# Designing a minibinder against ATP synthase subunit F from Thermoproteota

Target sequence: MAARRVVVVADTYTVYAFRLLGVEGYSVNSPREAARVVESLIPREDVGLVLLSAEYFDEAREAVDRFRRARSDAVIARLPTVREPGRPMDVQRELLRALGMG

Starting binder: DRYLRNLGDTVSNLFSAAQEILRRISRSGPKNPIALTAVRTALSAALDQAPDGQRDIARRYVRLFEKYLRRAERGEPFDPEAFEREEEAIDS

Every structure and every verdict on binding here comes from computation rather than experiment.

## Round 1: D1Y/I34W/R40M

D1Y/I34W/R40M reduces predicted binding, and the complex can no longer be modelled reliably. In the starting design, our first template, I34 rests against target T14 and F18, R40 lies along target V91, Q92 and L95, and D1 has no steady partner. Tryptophan may be too bulky and methionine gives up arginine's polar tip, but their effects cannot be separated.

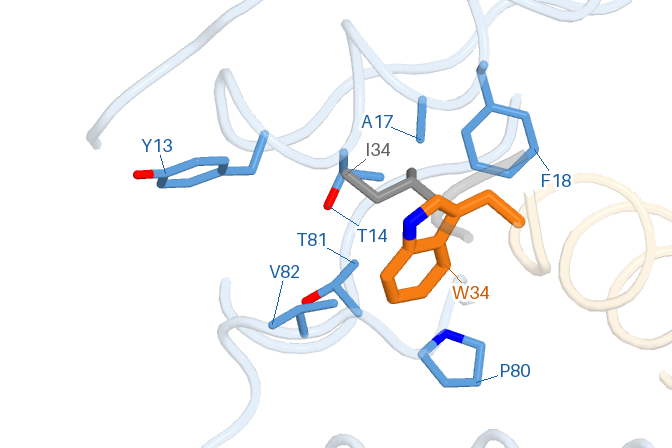
I34W near target T14, A17 and F18, with the old side chain gray, the new one orange and target residues blue. Each close-up shows one of several predicted models, with close polar atoms joined by dashes; the description keeps to bonds found in a majority of the models.

## Round 2: A35L/A45I/R70L

A35L/A45I/R70L is predicted to bind worse, so the template stays. Binder A35 only grazes target F18 and L21, A45 grazes target V75, and R70 sits off the interface. Larger hydrophobes might seem natural here, but the variant has no dependable placement, perhaps because the alanines have little room to grow.

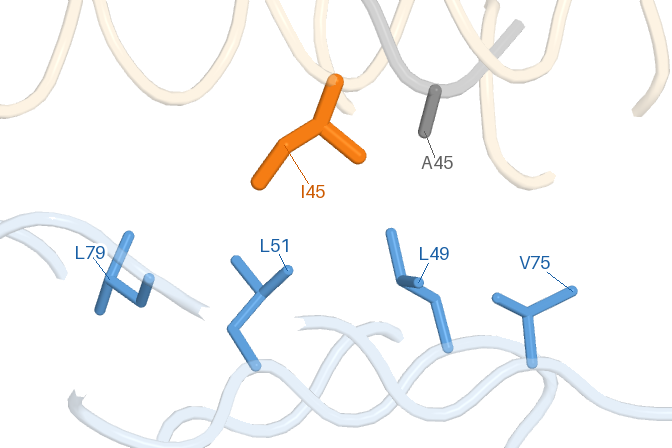
A45I beside target L49, L51, V75 and L79.

## Round 3: L14Y/I25V

Predicted affinity decreases with L14Y/I25V, and both are dropped. Binder L14, in helix 2, nestles against target L49 and V75, while I25 merely brushes target L21. The new arrangement is uncertain, but I suspect the tyrosine, which brings a rigid ring and a hydroxyl to an aliphatic patch.

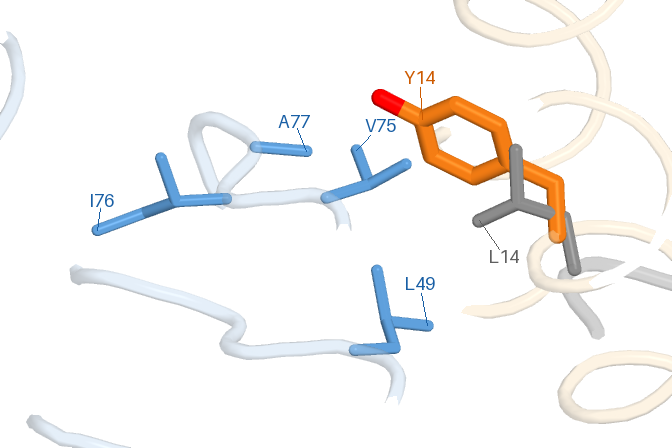
L14Y with target L49, V75 and A77.

## Round 4: A35E/L43Y/R63L

A35E/L43Y/R63L is inferior to the template by the score. Binder L43 normally leans on target L95, and R63 both lies against target L99 and hydrogen-bonds to its backbone. Leucine cannot supply that bond, and E35 would put a charge near target F18 and L21. Either could hurt, though no trustworthy complex emerges to tell us.

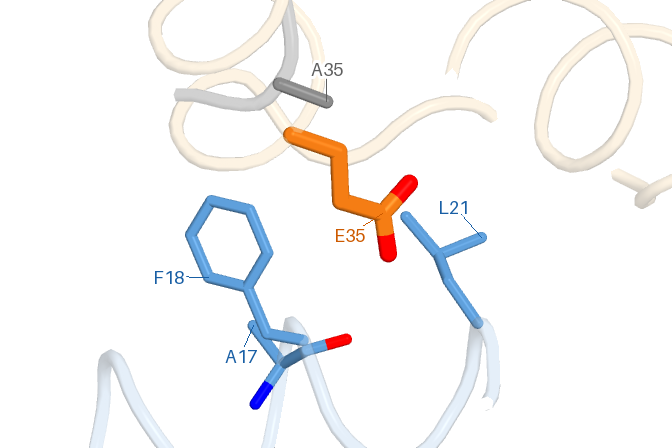
A35E near target A17, F18 and L21.

## Round 5: N13D

On its own, N13D lowers predicted affinity and is not kept. Binder N13 touches target A3 and hydrogen-bonds to its backbone. Aspartate has much the same shape but lacks the amide donor, which may be why this template loses its well-defined placement.

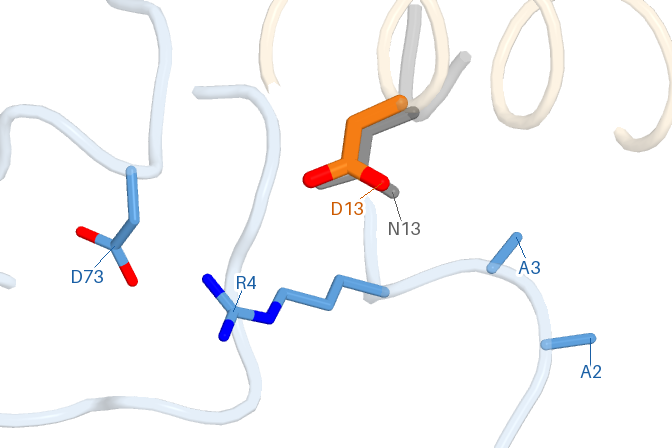
N13D beside target A3, R4 and D73.

## Round 6: R24S/T41Y

Predicted binding is reduced by R24S/T41Y, again leaving the template in place and the variant's docking uncertain. Binder R24 covers target L21 and hydrogen-bonds to its backbone, while T41 meets target L51. Serine is probably too short to stand in for arginine, and tyrosine may crowd a site that accommodates threonine.

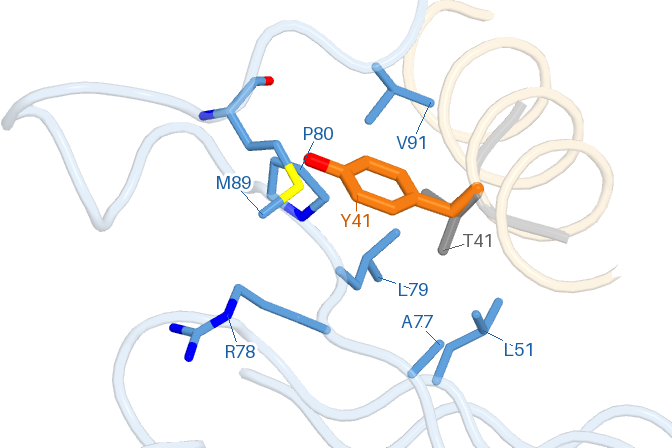
T41Y near target L51, A77 and L79, with the variant laid onto the template's pose.

## Round 7: T10L/N13D/A35S

T10L/N13D/A35S also scores as inferior and is set aside, with no reliable model of its contacts. The substitutions remove the binder groups that hydrogen-bond to the backbone of target S72 (from T10) and A3 (from N13). N13D was already unfavorable in this template, so we learn little about the other two.

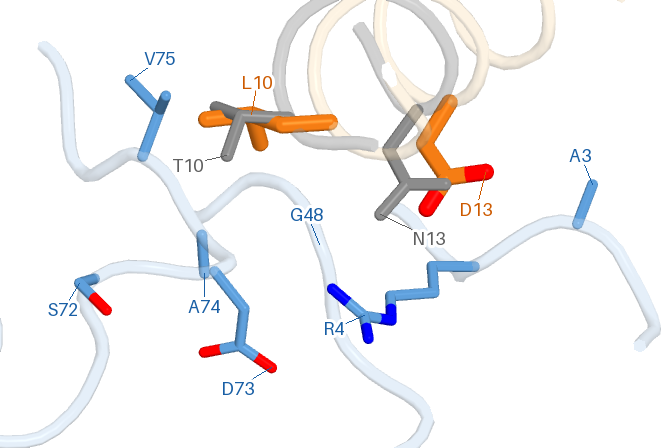
T10L and N13D with target A3, R4, S72 and D73.

## Round 8: T10K/I25A/I34L

Predicted binding is improved by T10K/I25A/I34L, which becomes the template. Binder K10 trades threonine's hydrogen bond to target S72 for contact with target A74 and V75, presumably through its long aliphatic stem. L34 keeps target T14 and F18, A25 still skims target L21, and binder T41 loses target L51. Lysine's reach is a plausible explanation, but the credit belongs to the set.

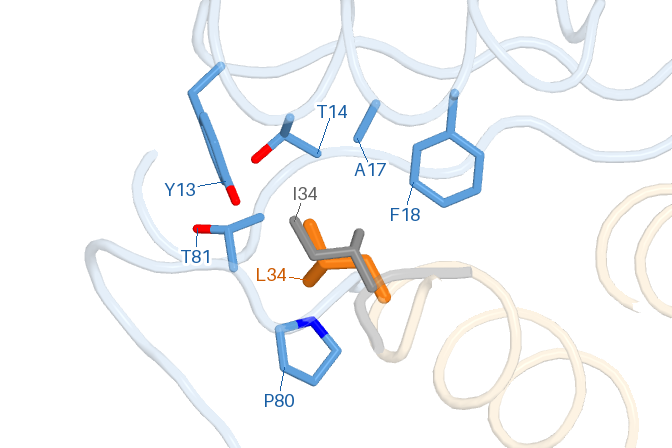
I34L against target T14, A17 and F18.

## Round 9: N6R

N6R increases predicted affinity and is carried forward. Neither asparagine nor arginine at this helix 1 position touches the target consistently, so the contacts do not explain the gain.

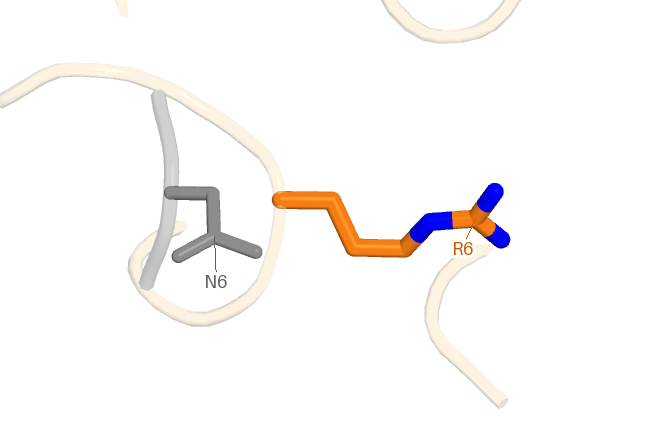
N6R, with the old binder laid onto the new pose and no target residue close enough to draw.

## Round 10: A35I/L47P/R63Q

A35I/L47P/R63Q is predicted to bind far worse than the template, and no convincing complex forms. Binder L47 only brushes target L95 and A98, but proline there could disrupt helix 3, which carries much of the interface. The variant also enlarges A35 beside target F18 and replaces the arginine that reaches the backbone of target L99.

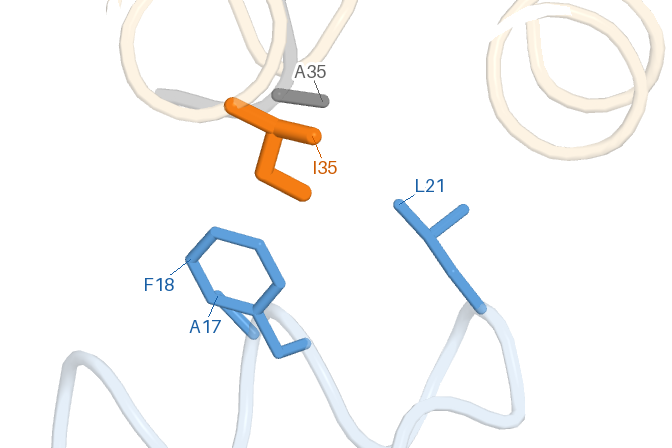
A35I facing target A17, F18 and L21.

## Round 11: Q54L/R59E/E66L

With Q54L/R59E/E66L, predicted affinity decreases, and the template is retained. Binder E59 still touches target L99 but loses arginine's hydrogen bond to the backbone of target A98, as expected when an acid replaces a donor. Position 54 stays off the interface and position 66 stays marginal. Elsewhere, binder Q49 loses target V75, while new hydrogen bonds from binder N13 to target D73 and binder R40 to target Q92 evidently do not compensate.

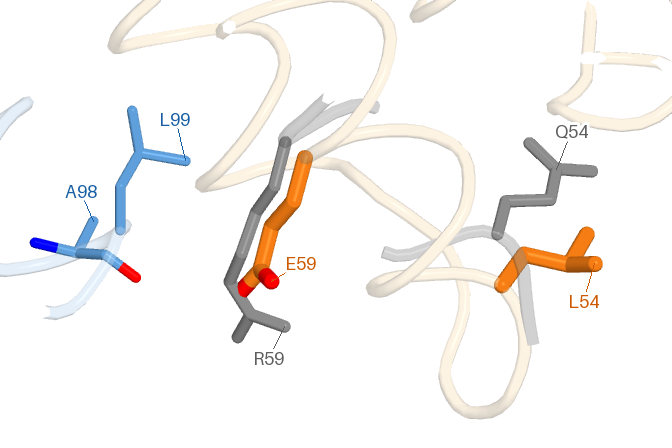
R59E and Q54L, shown with target A98 and L99.

## Round 12: K10P/N13S

Predicted binding is sharply reduced by K10P/N13S, and neither is kept. In the current template, K10 hydrogen-bonds to the backbone of target S72 and runs along D73, A74 and V75. Proline keeps only the last two contacts and may strain helix 2. Binder S13 largely lets go of target R4, and binder Q49 loses target V75. A salt bridge does appear between binder D9 and target R4, but is apparently not enough.

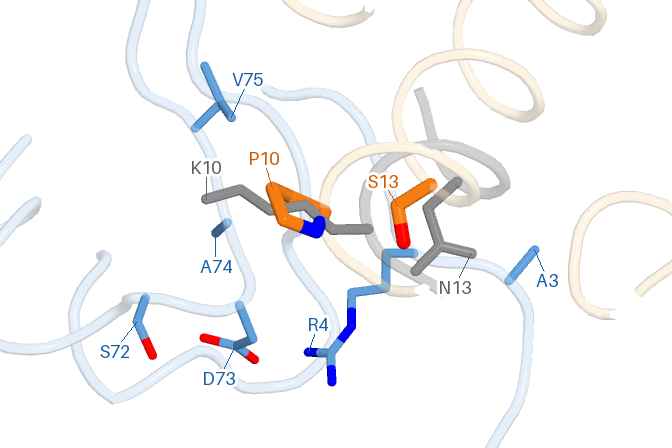
K10P and N13S with target R4, S72, D73, A74 and V75.

## Round 13: I21L/A38L

I21L/A38L is far inferior by the score and is discarded. Binder L21 keeps target V6, L38 extends from target F18 to V23 and L51, and binder A35 gains target L21. Yet binder R24 loses both its contact and its hydrogen bond with target L21. My reading is that the bulk at 38 shifts the helices, so extra hydrophobic contact comes at the expense of fit, although I21L may contribute.

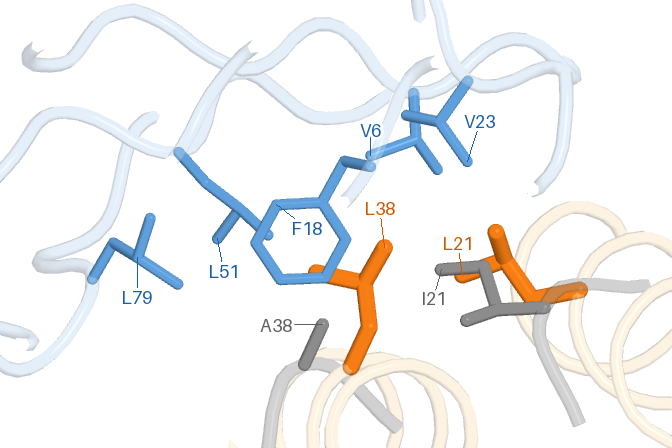
A38L and I21L among target V6, F18, V23 and L51.

## Round 14: S16D/T37N

S16D/T37N is predicted to bind better and gives us a new template. Position 16 has no stable target contact before or after. At binder position 37, threonine's firm contact with target P80 becomes a light touch on L79, P80 and P88. These contacts offer no clear reason for the improvement.

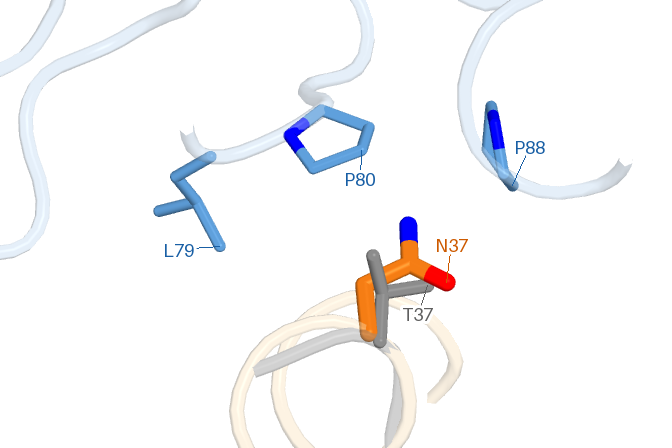
T37N near target L79, P80 and P88.

## Round 15: K10L/R40T/R59I

Predicted affinity falls steeply with K10L/R40T/R59I, so the template stands. Three long, basic binder side chains go at once: K10 and R59, which hydrogen-bond to the backbone of target S72 and A98 respectively, and R40, which lies across target Q92 and L95. Leucine and isoleucine cannot make those side-chain bonds, and threonine has little reach, which may explain why the binder finds no settled position.

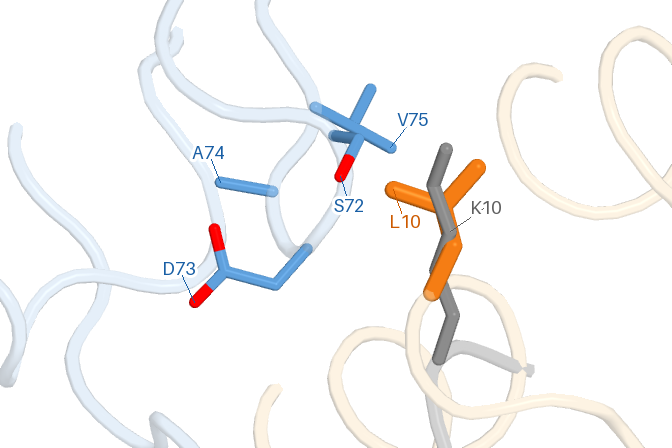
K10L beside target S72, D73, A74 and V75.

## Round 16: N13D/A38G/A89E

N13D/A38G/A89E improves predicted binding and is adopted. Binder D13 exchanges the hydrogen bond to target A3 for contact and a salt bridge with target R4. G38 loosens the contact with target F18, and position 89 remains away from the target.

Around them, binder N32 gains a hydrogen bond to the backbone of target A17, L34 shifts from target F18 to A17, and T41 picks up target A77. Binder K10 loses target A74, and R24 loses a hydrogen bond to target G22. Glycine may let helix 3 settle differently. N13D was unfavorable in the starting design, so its value probably depends on the surrounding substitutions.

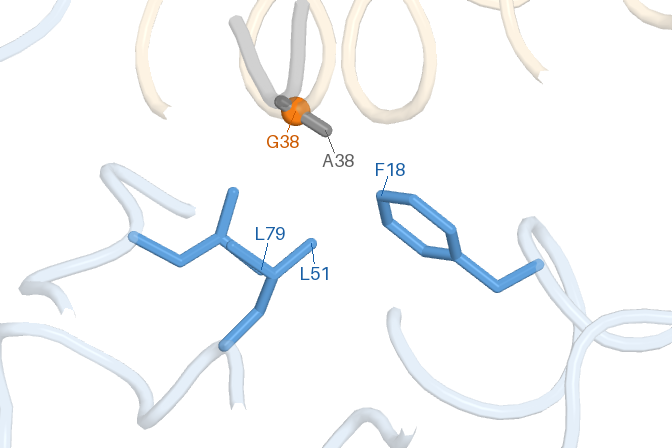
A38G near target F18, L51 and L79.

## The best design

The round 16 design is the best overall, with a confidently modelled interface and far better predicted binding than the start. It carries N6R/T10K/N13D/S16D/I25A/I34L/T37N/A38G/A89E.

Final binder: DRYLRRLGDKVSDLFDAAQEILRRASRSGPKNPLALNGVRTALSAALDQAPDGQRDIARRYVRLFEKYLRRAERGEPFDPEAFEREEEEIDS

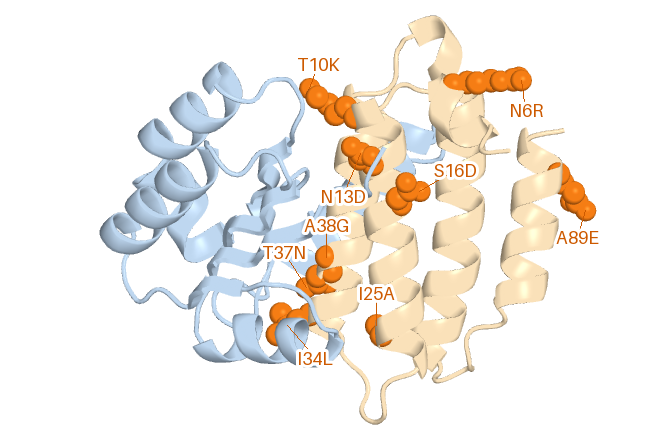
The final complex, with the target pale blue, the binder pale orange and side chains that differ from the start as orange spheres.

## What this target wants

The predictions favor modestly sized side chains against the target's hydrophobic surface. Binder L14 covers target L49 and V75, I21 meets V6, T41 meets L51 and A77, and L34 sits among Y13, T14, A17, T81 and V82. Binder L43 and V62 lie against target L95, with V62 also reaching L99.

Around these, the models favor hydrogen-bond donors facing the target's backbone: binder K10 to S72, R24 to L21, N32 to A17, N37 to P80, R59 to A98 and R63 to L99. Binder R40 rests along target Q92, and in the final context an aspartate at 13 pairs with target R4.

The predictions argue against large aromatics at binder positions 14, 34, 41 and 43, enlarging 35, 38 or 45, prolines in the interface helices, and replacing the basic residues at 10, 24, 40, 59 and 63. These substitutions were all tested in combinations, so each is a caution rather than an established cause.